Side-chain changes in an antibody Fv against an Fe-S metabolism associated domain protein

The target was the Fe-S metabolism associated domain protein of Micavibrio aeruginosavorus.

Target sequence: MSETTLDDLIGSFSLFDDWEDKYRYIIDLGRRVPVMDPALKVDEHFVKGCTSKVWMIAGWRDGRFHFEADSDAQIIRGLIYILMLAYEGKDRAGVESVDIQQIFSDLELDQHLSPNRRNGFFAMVEKIMALARLGDA

Starting Fv, with heavy (HC) and light (LC) chains each numbered sequentially: VH: QVQLQQSAAELARPGASVKMSCKASGYSFEIYFMHWIKQRPGQGLEWIGYIFSYYDDTEYNQKFRDKTTLTADKSSSTAYMQLSSLTSEDSAVYYCARLDPLSGDIDYWGQGTLVTVSA VL: QAVVTQESALTTSPGETVTLTCRSSTGAIGNGGDANWVQEKPDHLFTGLIGGTSNRLPGVPARFSGSLIGDKAALTITGAQTEDEAIYFCALISDNRAVFGGGTKLTVL

Here is the predicted structure of the unmutated complex.
């Protein structure tokens, strides 16, 4: 897995002059998302509110938040990677302090994603936060 | 300006195969989906499938999985559809159409390729 | 697989408001798919009108609008014109796959 940080991602995005190049980058990020075990792609792990199929599981280990997600939609896999950079491996204070609205704006996603893709992104964020509130698993 | 230019009409015999093309211009071909749609006279539209050449990903409507083969040549920005084992049921106009993955919407259509299957 | 149902035909007059609807057999549209509207004019001329259920595509006249009405998608033409006489297809798009309705023939008299 690449050693890409969220700050590195935001920096890289700022260097692109047009959205088509930013889109290519998001697509490429999606290739870095691990393929979820097919046995875990069941309805109880489904993220409600997405127009694409998205599965997510999560829990706490040694005080650190971990989640896995997958989708059959290429742009959604790219968005999942961004969420991994924001939330994976953080302690509870770290997870609670993520300003996802600011990250969304810094990446200019609010300007370019359709309403359905935007709603799907925030549905995934709501699922992450709901799973984080359940405590250590 | 986005344009989808489809190949000329085809006249074929039952049992033969035809391969049609859809040449794209005015955008980055590989990062958009190319869909194929069938329209028989006096009938509605049937979705055949798509190709997304960035990942070499294809998807078919189950009805057409054994009838059609979708391919693309990224270097010429051209999508292809092959119809096999032709019957009179395959006589139709076939369209290519672009789907923008950012919006999730089909936005531009080709002019159609007429396929006529007759003995 | 979803079945998309549209009115087979509607008649309107120039200047009137007409609404075409689109229903999915699998449930409410706004939570299971992205509705698109496409216009077919004579000689197989297809033009995209509405994407994302409500987003007018570039170049489409302002009289065309898309919305949800209950569990259905709707295409509204406010102030119909004679040139709007066409066949209008609804498509549900989910995970980049499409299911088309049977089309509504709109007559403008």
């Amino acid at each position: 897995m690449s050693e890409t940080t969220l700050d590195d991602l935001i920096g890289s995005f700022s260097l692109f002059d047009d959205w088509e190049d930013k889109y290519r980058y998001i697509i490429d990020l999606g290739r870095r998302v691990p393929v979820m075990d097919p046995a875990l792609k069941v309805d109880e792990h489904f993220v409600k509110g997405c127009t694409s199929k998205v599965w997510m599981i999560a829990g706490w280990r040694d005080g650190r938040f971990h989640f896995e997600a997958d989708s059959d939609a290429q742009i959604i896999r790219g968005l999942i990677y961004i969420l991994m950079l924001a939330y994976e491996g953080k302690d509870r204070a770290g997870v609670e302090s993520v300003d996802i609205q600011q990250i969304f704006s810094d990446l200019e996603l609010d300007q370019h994603l359709s309403p359905n893709r935007r709603n799907g992104f925030f549905a995934m964020v709501e699922k992450i936060m709901a799973l984080a509130r359940l405590g250590d698993a | 300006q986005v344009q989808l230019q489809q190949s000329a009409a085809e006249l074929a015999r039952p049992g033969a195969s035809v391969k049609m093309s859809c040449k794209a211009s005015g955008y980055s071909f590989e990062i958009y989906f190319m869909h194929w749609i069938k329209q028989r006279p006096g009938q509605g539209l049937e979705w055949i499938g798509y190709i997304f050449s960035y990942y070499d990903d294809t998807e078919y409507n189950q009805k057409f999985r054994d009838k059609t083969t979708l391919t693309a040549d990224k270097s010429s920005s051209t999508a292809y559809m092959q119809l096999s084992s032709l019957t009179s049921e395959d006589s139709a106009v076939y369209y290519c159409a672009r789907l923008d993955p950012l919006s999730g919407d089909i936005d531009y259509w080709g002019q159609g390729t007429l396929v006529t299957v007759s003995a | 697989q979803a079945v998309v149902t549209q009115e087979s035909a509607l008649t309107t007059s120039p200047g009137e408001t007409v609404t075409l609807t689109c229903r999915s057999s699998t449930g409410a549209i706004g939570n299971g798919g992205d509705a698109n509207w496409v216009q077919e004019k004579p000689d197989h001329l297809f033009t995209g009108l509405i994407g994302g259920t409500s987003n007018r595509l570039p170049g489409v006249p302002a009289r065309f609008s898309g919305s949800l009405i209950g569990d259905k998608a709707a295409l509204t033409i406010t102030g119909a014109q004679t040139e709007d006489e066409a066949i209008y297809f609804c498509a549900l798009i989910s995970d980049n796959r499409a299911v088309f309705g049977g089309g509504t023939k709109l007559t403008v008299l």

Every structure described, and every gain, loss or tie, was a computational estimate rather than a measurement.

1. The predicted grip of the HC G104→E variant tightened relative to the starting design. This CDR-H3 glycine had only grazed target R117, whereas glutamate lay against target S114 and R117 and hydrogen-bonded to S114. Elsewhere, LC D34 gained contact with target N116, and LC D95 lost contact with target D72. A carboxylate probably suited the neighboring hydroxyl and positive charge. The variant became the template, the best design so far and the basis for further changes.

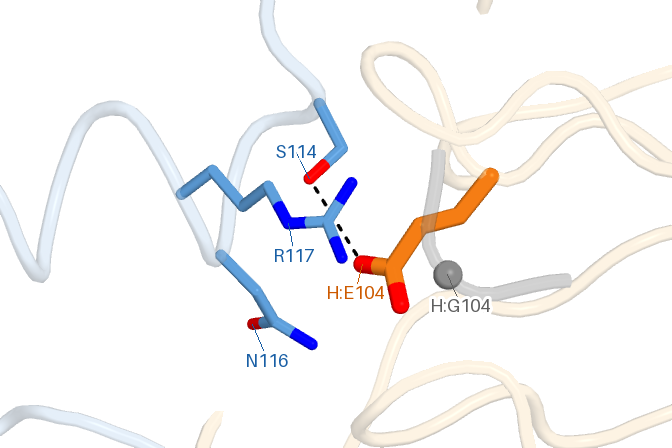
HC G104→E beside target S114, N116 and R117, with the old side chain gray, the new one orange and target residues blue. Each close-up shows one of several predicted models, with close polar atoms joined by dashes; the text follows the consensus of the predictions, so the two can differ.

2. When introduced into the template, LC S94→Q had no appreciable effect on predicted binding. Serine in CDR-L3 had merely brushed target T51, and glutamine did the same despite its longer reach. The change was not kept.

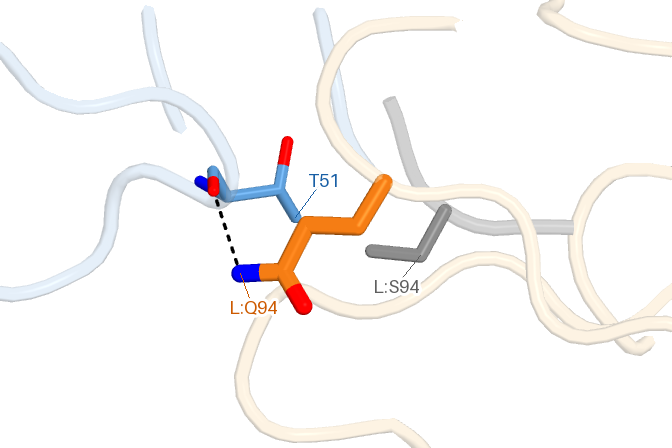
LC S94→Q beside target T51.

3. Against the target, the LC S94→K variant was predicted to perform worse than the template. Lysine made fuller contact with target T51, and HC I31 reached target I27, but LC D34 lost its hydrogen bond to target N116 and HC Y54 its contact with target R24. Those losses may have outweighed the gains, and serine stayed.

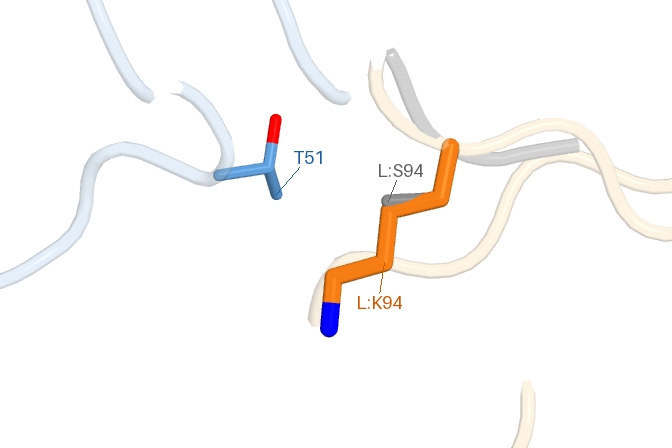
LC S94→K beside target T51.

4. The computed verdict on HC Y54→W was much worse binding. This CDR-H2 tyrosine had rested against target R24 and I27 and hydrogen-bonded to target D28. With tryptophan, the complex could not be modelled reliably. A larger ring without the hydroxyl may have fitted this helical surface poorly, and tyrosine was retained.

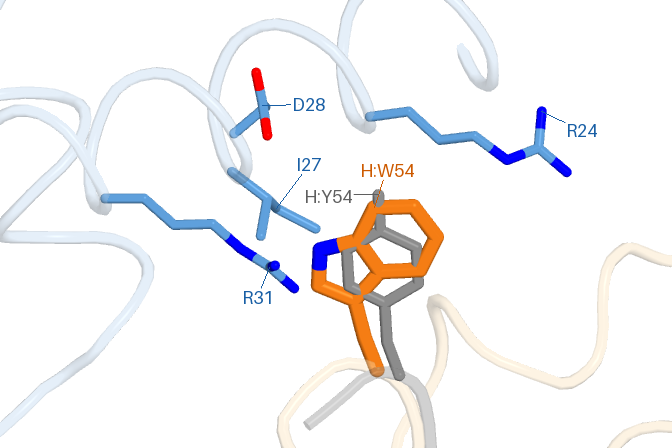
HC Y54→W with target R24, I27, D28 and R31.

5. Predicted affinity decreased from the template's level following HC S28→K. The CDR-H1 serine had hydrogen-bonded to target E20, while lysine lay along E20 and formed a salt bridge with target D21. The new charge pair apparently did not make up for the short polar link, and the change was dropped.

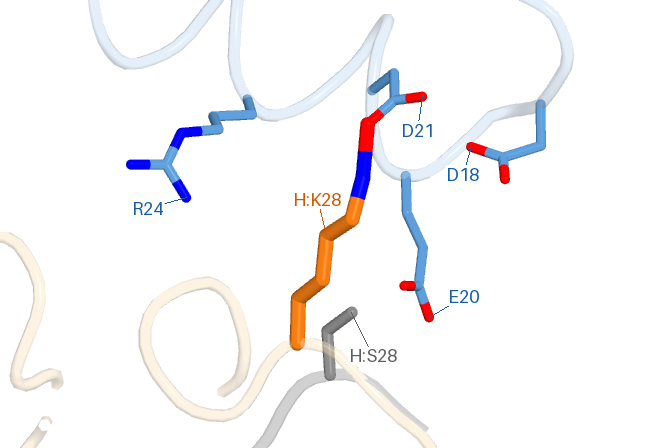
HC S28→K with target D18, E20, D21 and R24.

6. The modelled grip of the HC E30→W variant loosened greatly. Glutamate in CDR-H1 had formed a salt bridge with target R24, which a bulky, neutral indole could not reproduce. No dependable binding arrangement emerged, so the missing charge was a likely but unproven cause. Glutamate stayed.

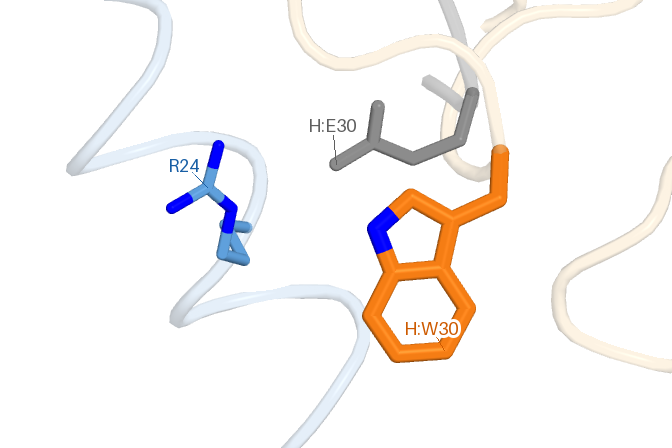
HC E30→W beside target R24.

7. Introducing LC I93→L impaired predicted binding. Isoleucine in CDR-L3 had lightly touched target N116, whereas leucine held no consistent contact with the target. LC D34 also lost both its hydrogen bond and its packing with target N116, suggesting an indirect effect through that CDR-L1 residue. The template was unchanged.

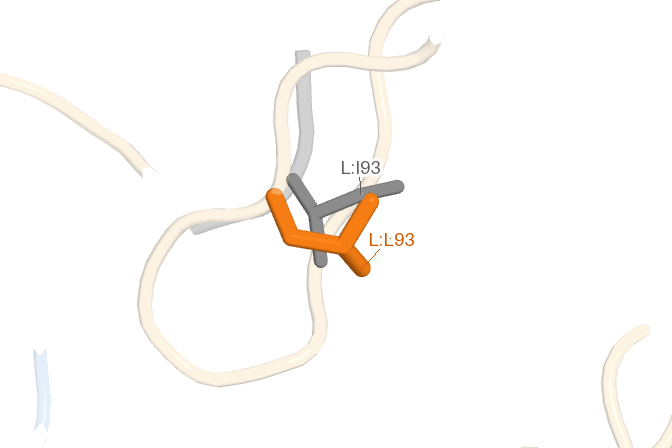
LC I93→L, with no target residue near enough to be drawn.

8. The HC Y55→F variant was predicted to perform on par with the template. Removing the hydroxyl in CDR-H2 removed a hydrogen bond to the backbone of target I27, but the ring still met target R31 and Q74 and now leaned on I27. Target Y23 also gained a hydrogen bond with the HC I31 backbone and contact with HC Y32. The hydroxyl appeared dispensable, although the change was not adopted.

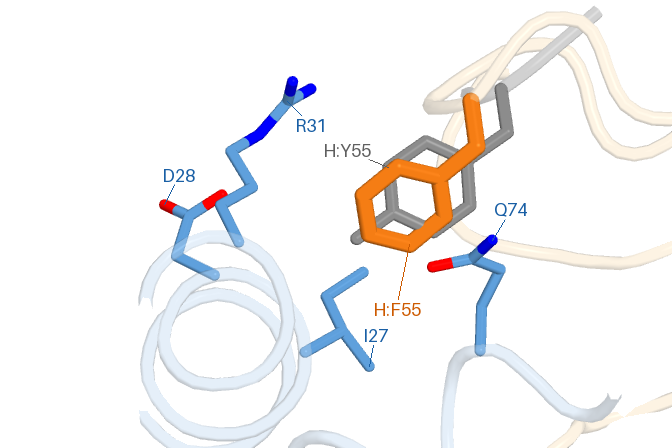
HC Y55→F with target I27, D28, R31 and Q74.

9. For HC Y54→R, the verdict was a large loss of predicted binding. Tyrosine's contacts with target R24, I27 and D28 gave way to a complex too uncertain to interpret. Arginine might in principle have paired with target D28, yet it fared badly, as tryptophan had. The site seemed to prefer the size and hydroxyl of tyrosine, which remained.

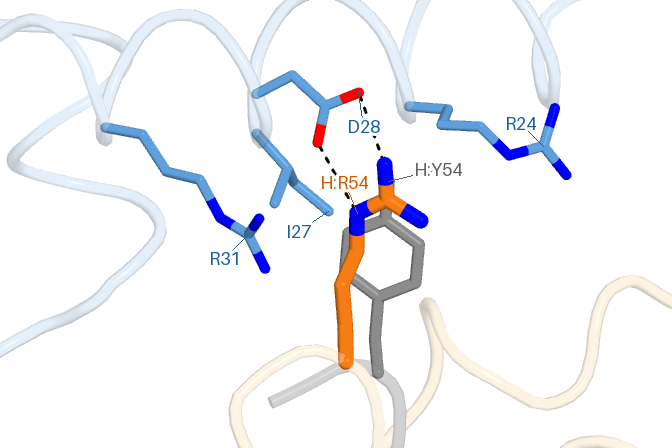
HC Y54→R with target R24, I27, D28 and R31.

10. Computed affinity was maintained following LC S94→N. Asparagine hydrogen-bonded to target T51, which serine had only skimmed. The bond may have done little more than replace bonds to water. As with glutamine and lysine, a longer side chain brought no advantage here, and serine was kept.

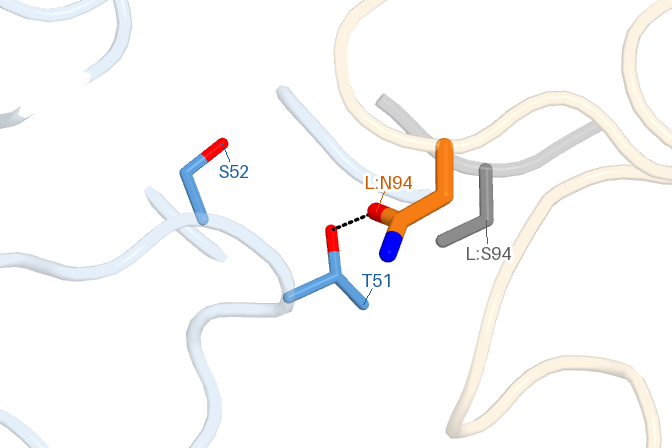
LC S94→N beside target T51 and S52.

11. The predicted grip of the HC P101→G variant tightened greatly. Proline in CDR-H3 had rested on target Y23 while its backbone hydrogen-bonded to target R117. Glycine kept that bond and added a backbone hydrogen bond to Y23. In CDR-H1, the backbones of HC S28 and HC I31 gained hydrogen bonds to target E20 and Y23, respectively, and HC I31 met target I27. Meanwhile, HC Y54 lost contact with target R24, and HC Y55 lost its bond to the target I27 backbone. Glycine has the amide hydrogen and flexibility that proline lacks, which plausibly let the loops settle better against the helix. This variant became the template.

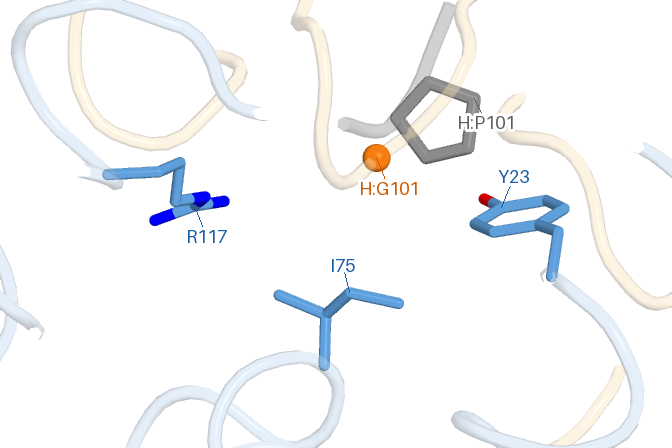
HC P101→G with target Y23, I75 and R117.

12. When introduced into the new template, HC S103→D severely impaired predicted binding. The CDR-H3 serine had shared a main-chain hydrogen bond with target H112. Aspartate bonded to target S114 instead, and the Fv shifted on the target. HC F33 and HC D57 gained interactions with target Q74, and HC Y54 regained target R24, but the newly acquired HC S28 and HC I31 contacts disappeared. An extra negative charge beside HC E104 may have unsettled the loop. The change was discarded.

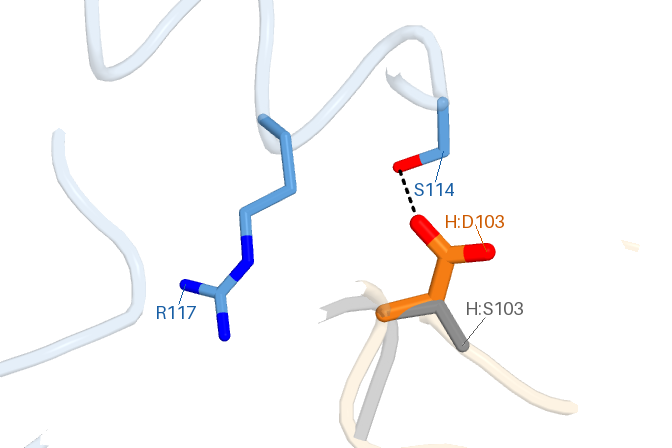
HC S103→D beside target S114 and R117, with the old binder superimposed on the new pose.

13. Against the target, the HC D57→E variant was expected to perform about as well as the template. Aspartate in CDR-H2 had scarcely reached target Q74, while the longer glutamate lay against it and hydrogen-bonded to its backbone. HC Y55 also gained a bond to the backbone of target R31. The contacts did not explain the lack of benefit, and aspartate stayed.

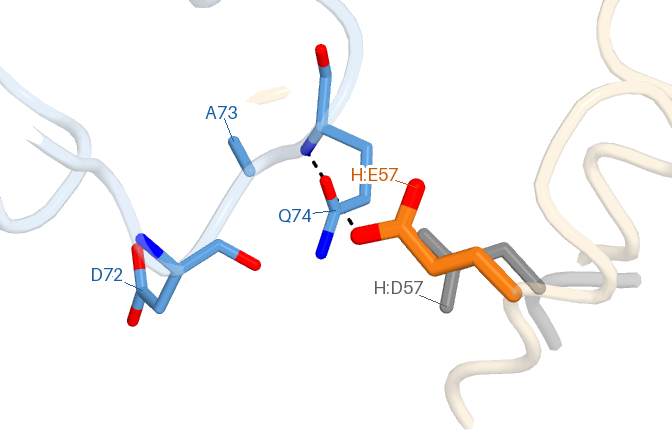
HC D57→E with target D72, A73 and Q74.

14. The computed verdict on HC F52→W was improved binding. Phenylalanine in CDR-H2 had contacted target I27 and I75, and tryptophan kept both while extending to target Q74. The broader ring probably covered this largely nonpolar patch more fully. The change was carried forward into the template.

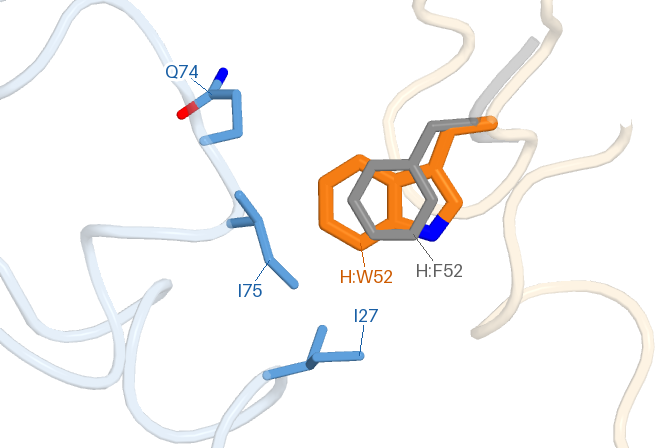
HC F52→W with target I27, Q74 and I75.

15. Predicted affinity held at the template's level following LC I93→T. Threonine gave up isoleucine's faint contact with target N116, and HC E104 lost its packing and salt bridge with target R117. Why this cost so little was unclear, although LC D34 was spared the losses seen with leucine. Isoleucine was retained.

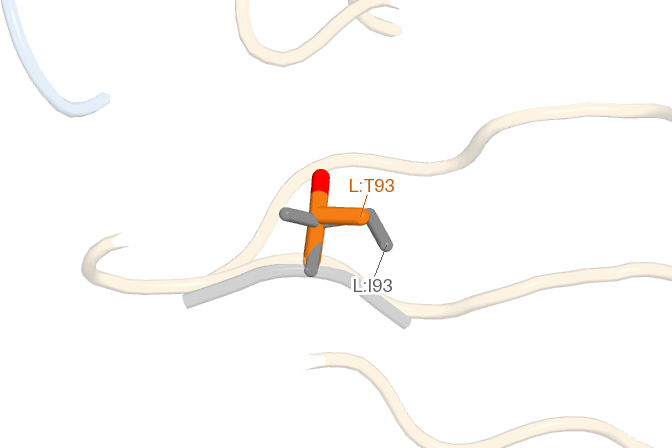
LC I93→T, with no target residue near enough to be drawn.

16. The modelled grip of the HC W52→L variant loosened. Tryptophan had spanned target I27, Q74 and I75, whereas leucine made no lasting target contact, and HC F33 also lost target I75. New hydrogen bonds from HC S28 to target E20 and from HC Y55 to the target I27 backbone, with added packing there, did not compensate. Leucine was probably too small to bridge the gap, and tryptophan stayed.

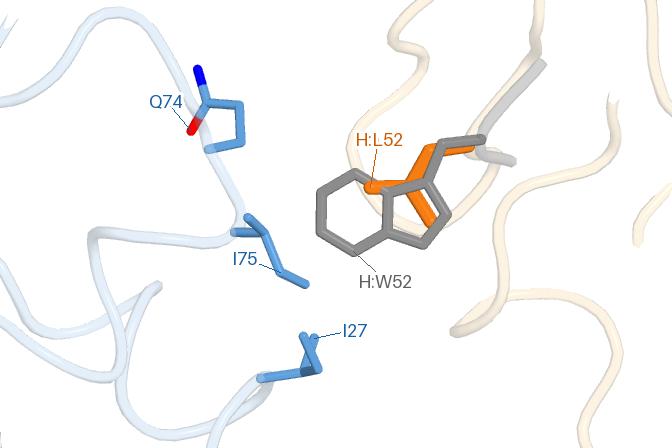
HC W52→L with target I27, Q74 and I75.

17. Introducing HC I31→R greatly impaired predicted binding. Isoleucine had nestled among target Y23, R24 and I27, with its backbone hydrogen-bonded to Y23. The arginine variant could not be placed on the target with any certainty. A long, positive side chain may have fitted poorly there and been repelled by target R24. The change was rejected.

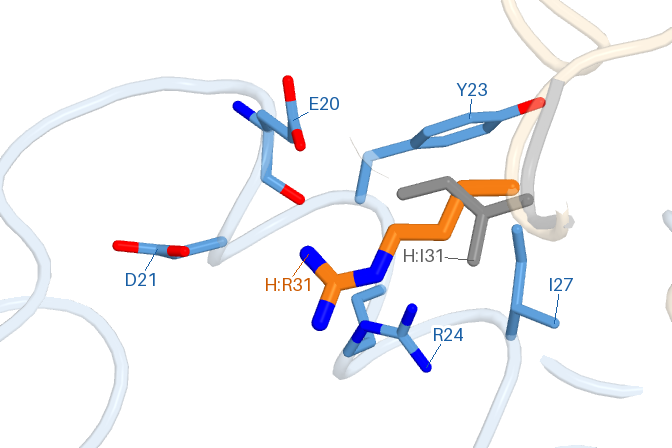
HC I31→R with target E20, D21, Y23, R24 and I27, the variant superimposed on the earlier design's pose.

The best design overall was variant 14, which combined HC G104→E, HC P101→G and HC F52→W with an unchanged LC. It was predicted to bind far better than the starting Fv, and its interface was modelled with confidence.

Final sequence: VH: QVQLQQSAAELARPGASVKMSCKASGYSFEIYFMHWIKQRPGQGLEWIGYIWSYYDDTEYNQKFRDKTTLTADKSSSTAYMQLSSLTSEDSAVYYCARLDGLSEDIDYWGQGTLVTVSA VL: QAVVTQESALTTSPGETVTLTCRSSTGAIGNGGDANWVQEKPDHLFTGLIGGTSNRLPGVPARFSGSLIGDKAALTITGAQTEDEAIYFCALISDNRAVFGGGTKLTVL

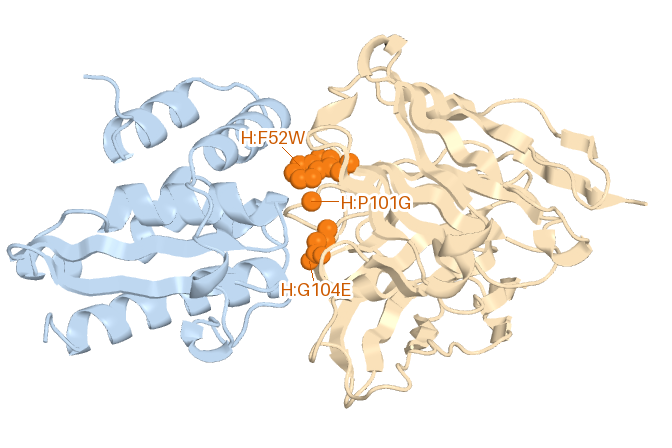
The whole final complex, with the target pale blue, the binder pale orange and side chains that differ from the start as orange spheres.

The predictions favored an interface carried mainly by the HC. Around target Y23, I27 and I75, they favored nonpolar side chains of suitable size: isoleucine over arginine at HC 31, and tryptophan over phenylalanine or leucine at HC 52. HC L102 lay against target W19, Y23, I26, I75 and L79, although it was never varied. Along the polar side of the helix, the preferred partners were serine at HC 28 for target E20, glutamate at HC 30 for target R24, and tyrosine at HC 54 for target D28.

In CDR-H3, the predictions favored glycine at HC 101 and serine at HC 103, both binding through their backbones, and glutamate at HC 104 beside target S114 and R117. They disfavored aspartate at HC 103, tryptophan at HC 30 or HC 54, leucine at LC 93, and every lysine or arginine tried, at HC 28, HC 31, HC 54 and LC 94. Phenylalanine was tolerated at HC 55, while added hydrogen bonds at HC 57 and LC 94 were not enough to improve predicted binding.